Editing a helical minibinder against a DUF1801 domain-containing protein

The target, a DUF1801 domain-containing protein from Actinomycetes: MTPGRQPDRNDNQTGPTDVVPAEWIASLPTARQRDDGAQLLQIFGKATGVEPVMWGPSIVGYGALHYRYASGREGDTAKVGFSPRSSAISLYGLQVPGAQDHLVQLGRHRLGAGCVYVPTLAQANLDVLAEVVALAWRA

The starting binder, a 77-residue minibinder: DREEARRRAEEIAELFEEAEEDAEEVLASLQELAEEFEGINKALAAFLEDARHRFFQAHLRLMDARDKVVRVKRRLQ

Modelled complex:
């Protein structure tokens, strides 16, 4: 049987857009979000060596990982990324093997199951952040 | 009125924060269960990891929705 659409449709998947990350960051509501976003562009850009792409409406992502659910459904996600959100910065893809030793030195943060939350970059050790991003990028 | 609308937007934003915390608990539980079964039942562990990842996508949309509510709240100030 040949389906009319791919059998592993991902209608709910957060995916790449054509919005320019630097422009999106410049449009954020607060100066803190804009400033932190600009710094994160520098840190992630240097650590990865690639250009960012927006994933969905609010994630600045670098690279791509393909994954397959046990059900057979498939999707893509950014390998690492960030989102300067209203209450905190969400950092994606950083909880890879070996990262915990670095993350304990990051400064104020909270570990979520899918991301790392920091309140602002002013309360973070940026050298440690750069190291963790580079570690996660190579993983 | 504008003051009342601002208060209602703030209440909604707080509800989203609570929902986000609940979502994190669910994600942590799925992660723990998947790890527990990794050496016991690989098929079940894989299913739990799949469920965790799919739930994480919903969590991302929840955070996006909250950001929209906060943006509305700011415009009302």
């Amino acid at each position: 049987m040949t389906p009319g659409r791919q059998p592993d449709r991902n209608d709910n998947q957060t995916g790449p857009t054509d919005v320019v990350p630097a422009e999106w960051i410049a449009s954020l509501p607060t100066a803190r979000q804009r400033d932190d976003g600009a710094q994160l562009l520098q840190i992630f850009g240097k650590a990865t060596g690639v250009e960012p792409v927006m994933w969905g409406p609010s994630i600045v992502g670098y690279g791509a990982l393909h994954y397959r659910y046990a059900s057979g459904r498939e999707g893509d996600t950014a390998k690492v990324g960030f989102s300067p959100r209203s209450s905190a910065i969400s950092l994606y893809g950083l909880q890879v093997p070996g990262a915990q030793d670095h993350l304990v030195q990051l400064g104020r943060h909270r570990l979520g199951a899918g991301c790392v939350y920091v309140p602002t970059l002013a309360q973070a050790n940026l050298d440690v952040l750069a190291e963790v991003v580079a570690l996660a990028w190579r993983a | 009125d504008r003051e009342e609308a601002r208060r209602r937007a703030e209440e909604i934003a707080e509800l989203f924060e609570e929902a986000e915390e609940d979502a994190e608990e669910v994600l942590a539980s799925l992660q723990e269960l998947a790890e527990e079964f990794e050496g016991i039942n690989k098929a079940l562990a894989a299913f739990l990891e799949d469920a965790r990842h799919r739930f994480f996508q919903a969590h991302l949309r929840l955070m996006d929705a909250r950001d929209k509510v906060v943006r509305v709240k700011r415009r009302l100030q």

The site spanned target strands bearing Ile59, Tyr67, Tyr69, Arg73, Tyr92 and Tyr117, together with the loops around Thr14, Ser58, Arg85 and Ala113. The binder lay against it mainly through its second helix, with Glu24 and Leu27 reaching in from the first. All structures and outcomes described here were computed, and none was measured.

The first design made the edit Met63→Thr in the binder's second helix, where methionine packed against target Arg85. It was strongly disfavored by the calculation, which could no longer place the binder reliably. A short, branched threonine probably could not reproduce the fit of the long, flexible methionine.

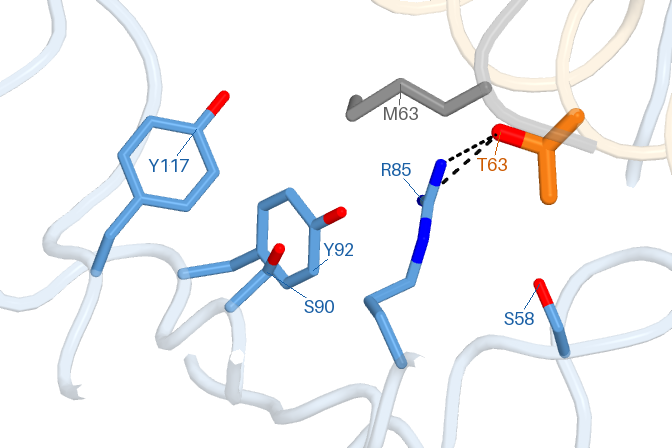
Met63→Thr near target Arg85, Tyr92 and Tyr117, with the old side chain in gray, the new one in orange and target residues in blue. Throughout, dashed lines are the polar contacts of just the one model drawn; the text follows the consensus of the predictions, so the two can differ.

Returning to the start, the next design paired Glu24→Trp with Asp67→Tyr. Glu24 had packed on target Gly112 and Tyr117 and hydrogen-bonded to Tyr117 and the Ala113 backbone, while Asp67 had a salt bridge to target Arg85 and hydrogen bonds to Ser86. The pair was predicted to impair binding severely, and no dependable pose emerged. Either bulky ring could have disrupted contacts suited to a carboxylate.

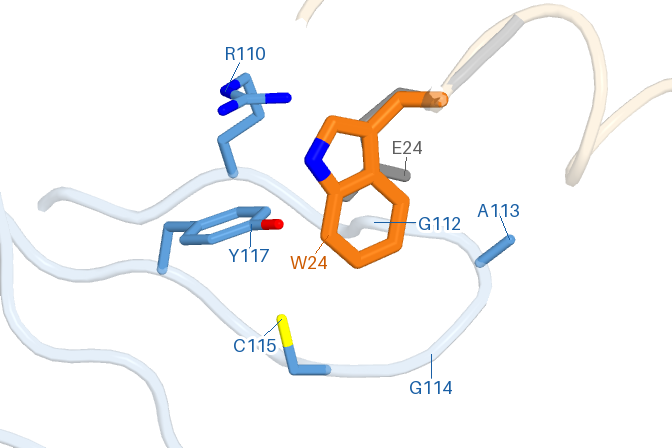
Glu24→Trp, laid onto the earlier pose, near target Gly112, Ala113 and Tyr117.

Glu35→Gln and Arg54→Asp came next. Glu35, in the first helix, had no lasting target contact, and Arg54 sat close to the like charge of target Arg73. The calculation favored this design, and it became the best so far. Asp54 formed a salt bridge with Arg73, while Gln35 stayed clear of the target. Elsewhere, binder Arg61 gained a hydrogen bond to Thr14 and binder Asp64 lost its packing on Pro57. Turning repulsion into attraction is the likely explanation, although the edits were not tested separately.

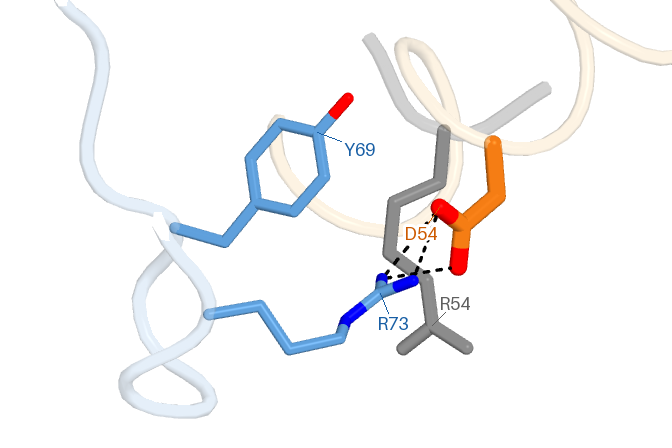
Arg54→Asp beside target Tyr69 and Arg73.

On that background, Glu24→Asn was combined with Leu60→Ala. Glu24 held the target's Ala113 loop and Tyr117, and Leu60 packed against target Ile59 and Tyr92. This design was heavily disfavored by the calculation and had no trustworthy pose. Asparagine may have been too short for the hydrogen bonds, alanine may have left a hydrophobic gap, or both.

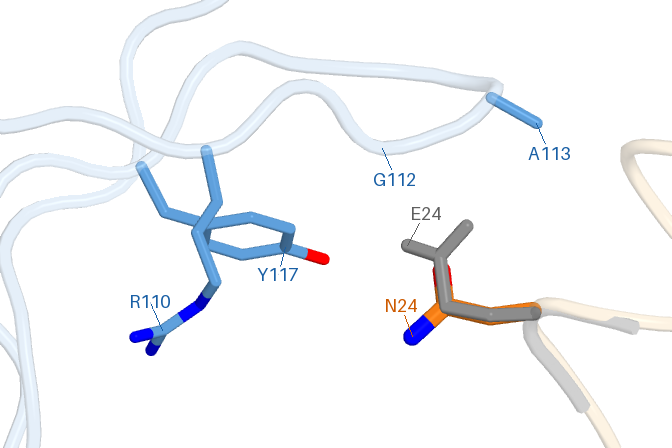
Glu24→Asn near target Arg110, Ala113 and Tyr117.

Another design carried Leu27→Val and Gln57→Arg. Leu27 only grazed target Ala113, whereas Gln57 hydrogen-bonded to the side chain and backbone of target Thr14. The edits were predicted to impair binding and were dropped. Val27 packed on Ala113, Arg57 rested on Thr14 while bonding to Tyr67 and Tyr69, and binder Glu24 gained a salt bridge to Arg110. However, neither residue 57 nor binder Arg61 still bonded to Thr14, a loss that perhaps outweighed the gains.

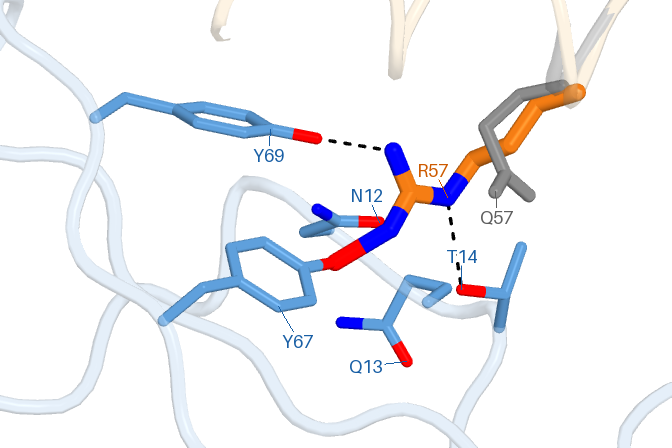
Gln57→Arg among target Thr14, Tyr67 and Tyr69.

Ala46→Val and Asp50→Glu both fell in the second helix. Ala46 brushed target Ala70, and Asp50 packed on target Tyr69, hydrogen-bonded to Ser71 and paired with Arg73. Predicted binding was essentially unchanged, so neither edit was kept. The new residues made the same contacts as the old, suggesting that this edge had room for slightly larger side chains but did not reward them.

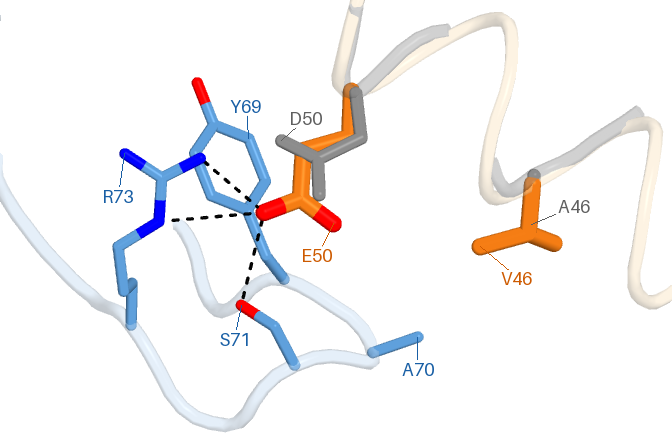
Asp50→Glu and Ala46→Val near target Tyr69, Ala70, Ser71 and Arg73.

Leu60→Ile altered the binder residue lying on target Ile59 and Tyr92. This edit was predicted to improve binding and joined the best design so far. Isoleucine kept the same partners. Binder Asp50 gained a hydrogen bond to the Ala70 backbone but lost its salt bridge to Arg73, and Arg61 lost its bond to Thr14. These contacts do not clearly explain the gain; isoleucine's branching may simply have suited the hydrophobic patch.

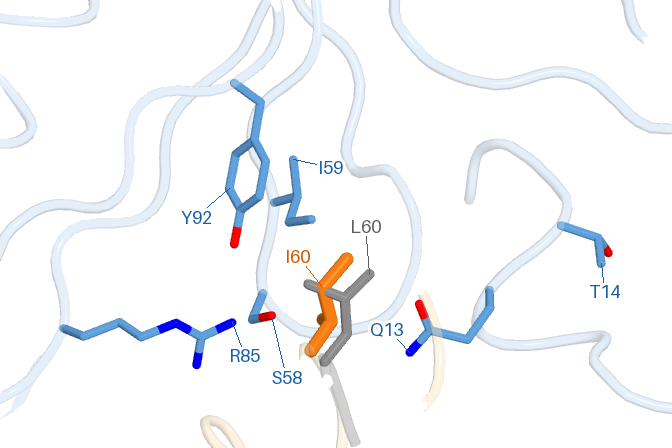
Leu60→Ile near target Ile59, Arg85 and Tyr92.

Arg66→Glu reversed the charge of a binder residue that hydrogen-bonded to target Ser86 and Ser87. The calculation strongly disfavored it and gave no reliable placement. The cause could have been the missing bonds, or the extra negative charge beside the binder's own Asp64 and Asp67.

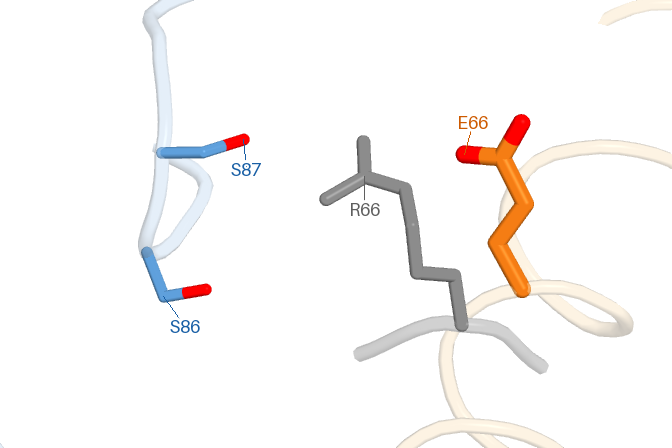
Arg66→Glu beside target Ser86 and Ser87.

The following design combined Glu49→Arg, Arg66→His and Val70→Ala. Glu49 had no persistent target contact, Arg66 bonded to the target serines, and Val70 packed on Ser86. Together the edits were predicted to improve binding, and all were carried forward. His66 made no regular contact and Ala70 only skimmed Ser86. Farther up the interface, the backbone of Arg49 and both the backbone and side chain of Asp50 hydrogen-bonded to target Tyr67, and binder Arg52 bonded to the Ala113 backbone. No edit can be credited alone, but Arg66's bonds were evidently dispensable here, which points toward charge as the trouble with glutamate.

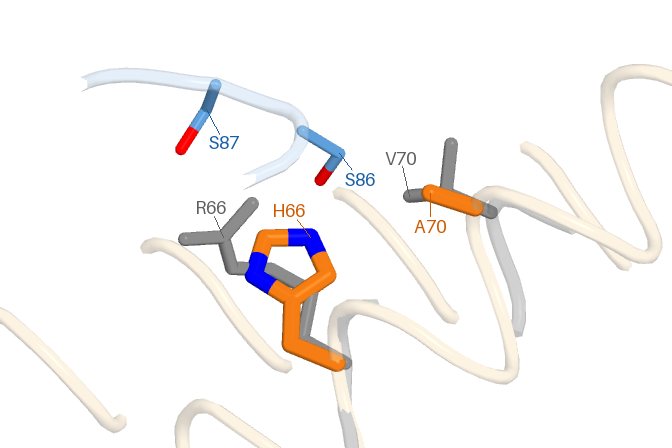
Arg66→His and Val70→Ala near target Ser86 and Ser87.

Asp67→Leu replaced the binder carboxylate that paired with target Arg85 and hydrogen-bonded to Ser86. A large loss of binding was predicted, with no well-defined pose. Leucine is similar in shape but has neither charge nor hydrogen-bond acceptors, so the polar contacts were probably what mattered.

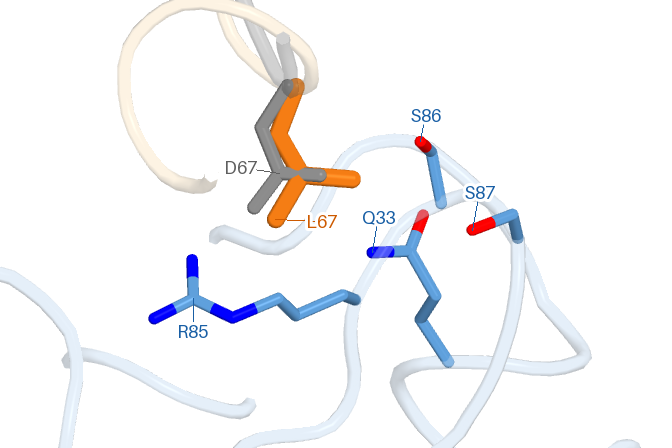
Asp67→Leu, laid onto the earlier pose, near target Arg85, Ser86 and Ser87.

Gln31→Lys was then tried with Met63→His. Gln31, in the first helix, lightly touched target Ala113, and Met63 lay on target Arg85. The design was strongly disfavored by the calculation. Lys31 lost contact, while His63 packed on Arg85 and Tyr117 and hydrogen-bonded to the latter, so the contacts alone do not account for the drop. Given the threonine result, this spot may prefer a flexible nonpolar chain, though the lysine cannot be excluded as the cause.

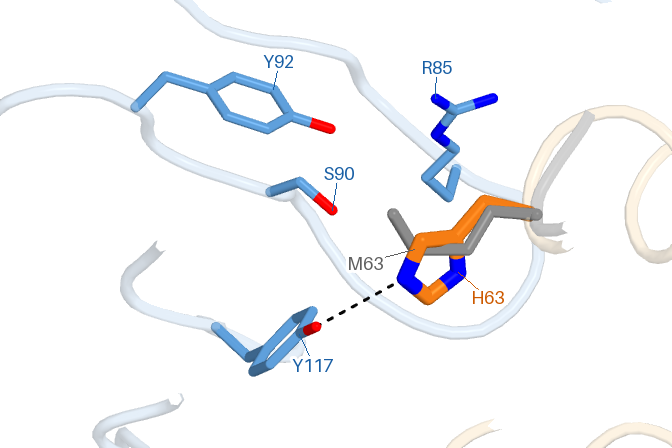
Met63→His among target Arg85, Tyr92 and Tyr117.

His53→Met and Arg74→Leu changed residues that packed, respectively, on target Tyr67 and Tyr69 and on target Thr30. The calculation was largely indifferent, and the best design so far stood. Met53 kept only Tyr69, and Leu74 moved to Pro29. Binder Arg49 and Asp50 lost their bonds to Tyr67, with Asp50 now packing on Ala70. Both edited positions seemed able to accept alternative packing.

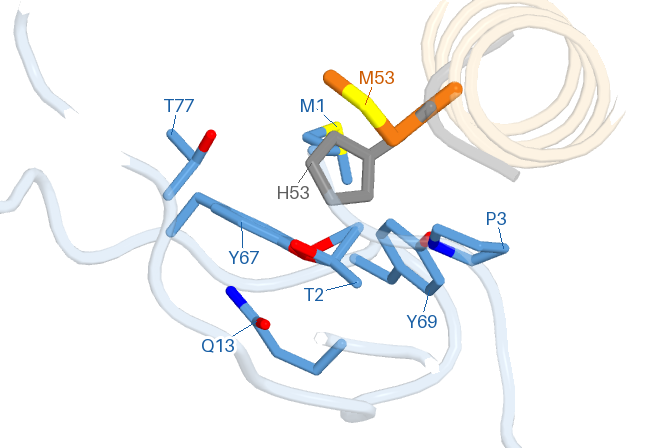
His53→Met near target Gln13, Tyr67 and Tyr69.

Arg52→Phe replaced a binder side chain that hydrogen-bonded to the backbone of target Ala113. Predicted binding stayed about level, and the edit was not retained. Phe52 packed on Ala113, perhaps compensating for the lost bond. Asp50 again packed on Ala70 and the bonds to Tyr67 again disappeared, which suggests that they contributed little.

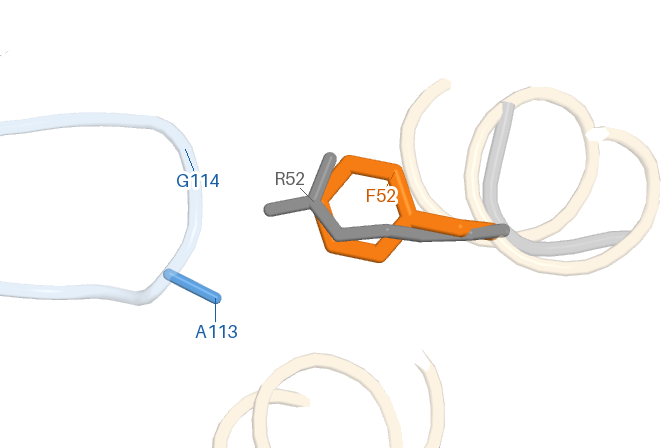
Arg52→Phe beside target Ala113 and Gly114.

Phe56→Tyr added a hydroxyl to the binder ring that packed on target Tyr92 and Gly114. It was predicted to impair binding. Tyrosine preserved that packing and even hydrogen-bonded to the Gly114 backbone. The contacts give no obvious reason for the loss, but burying a hydroxyl may have cost more than the bond returned.

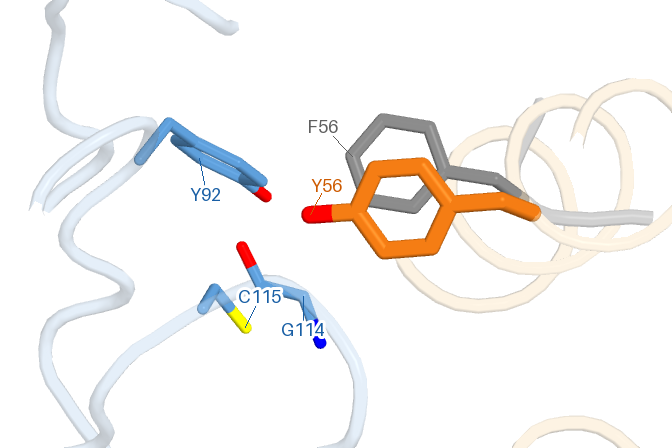
Phe56→Tyr near target Tyr92, Gly114 and Cys115.

Phe56→Glu, Gln57→Ala and Arg74→Lys were made together. The old residues had packed on target Tyr92 and Gly114, bonded to Thr14, and packed on Thr30, respectively. The calculation disfavored this design by a wide margin and left its pose uncertain. A charge in place of the nonpolar ring is a likely culprit, as is removal of the glutamine amide, but the effects cannot be separated.

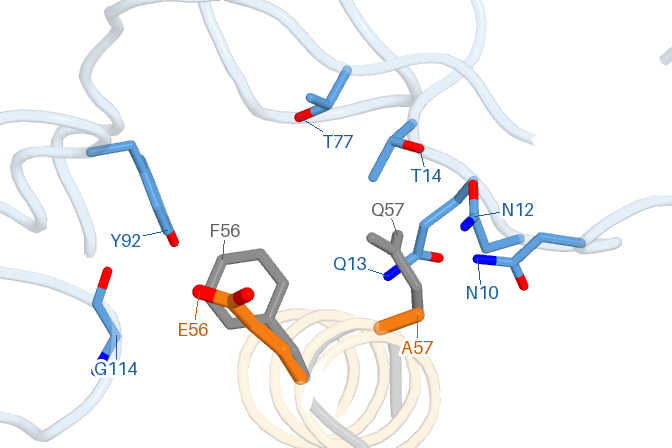
Gln57→Ala and Phe56→Glu near target Thr14, Tyr92 and Gly114.

A further design combined Asp54→Asn, Met63→Arg and Asp67→His. Asp54 packed on and hydrogen-bonded to target Tyr69 while pairing with Arg73, Met63 lay on Arg85, and Asp67 engaged Arg85 and Ser86. The edits were predicted to impair binding greatly, and no reliable complex resulted. They removed the acidic partners of Arg73 and Arg85 and put a positive charge beside Arg85, any of which could have contributed.

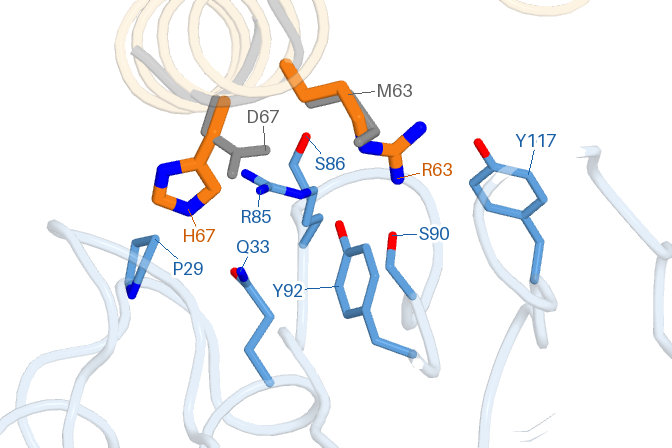
Met63→Arg and Asp67→His, laid onto the earlier pose, near target Arg85, Ser86 and Tyr117.

The best design overall carried Glu35→Gln, Glu49→Arg, Arg54→Asp, Leu60→Ile, Arg66→His and Val70→Ala. The calculation favored it strongly over the start and modelled its interface with confidence.

Its sequence: DREEARRRAEEIAELFEEAEEDAEEVLASLQELAQEFEGINKALAAFLRDARHDFFQAHIRLMDAHDKVARVKRRLQ

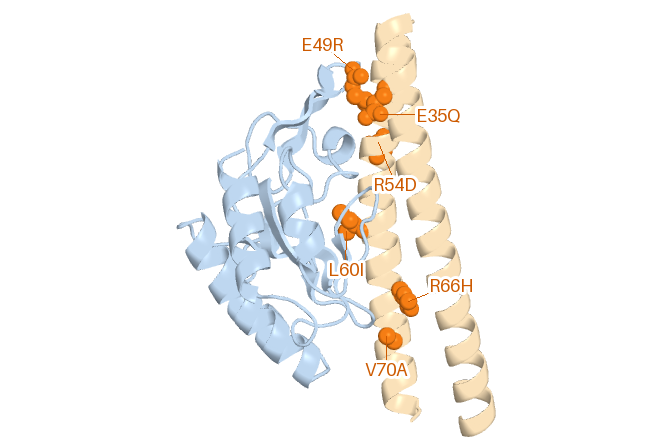
The final complex, with the target in pale blue, the binder in pale orange and side chains that differ from the start as orange spheres.

Against this target, the predictions favor a helix with a nonpolar center flanked by acidic side chains. The center is binder Phe56 on target Tyr92 and Gly114, Ile60 on Ile59, and Met63 on Arg85. On one side, binder Asp54 pairs with target Arg73; on the other, Asp64 and Asp67 pair with Arg85 and hydrogen-bond to Ser58 and Ser86. Binder Gln57 at target Thr14 and Glu24 at Ala113 and Tyr117 also look worth keeping, although both were changed only alongside other edits. Binder positions 46, 50, 52, 53 and 74 tolerated the substitutions tried. The predictions argue against polar groups at 56, shorter or more polar residues at 63, an acid at 66, losing the carboxylate at 67, and positive charge facing the target's Arg73 or Arg85.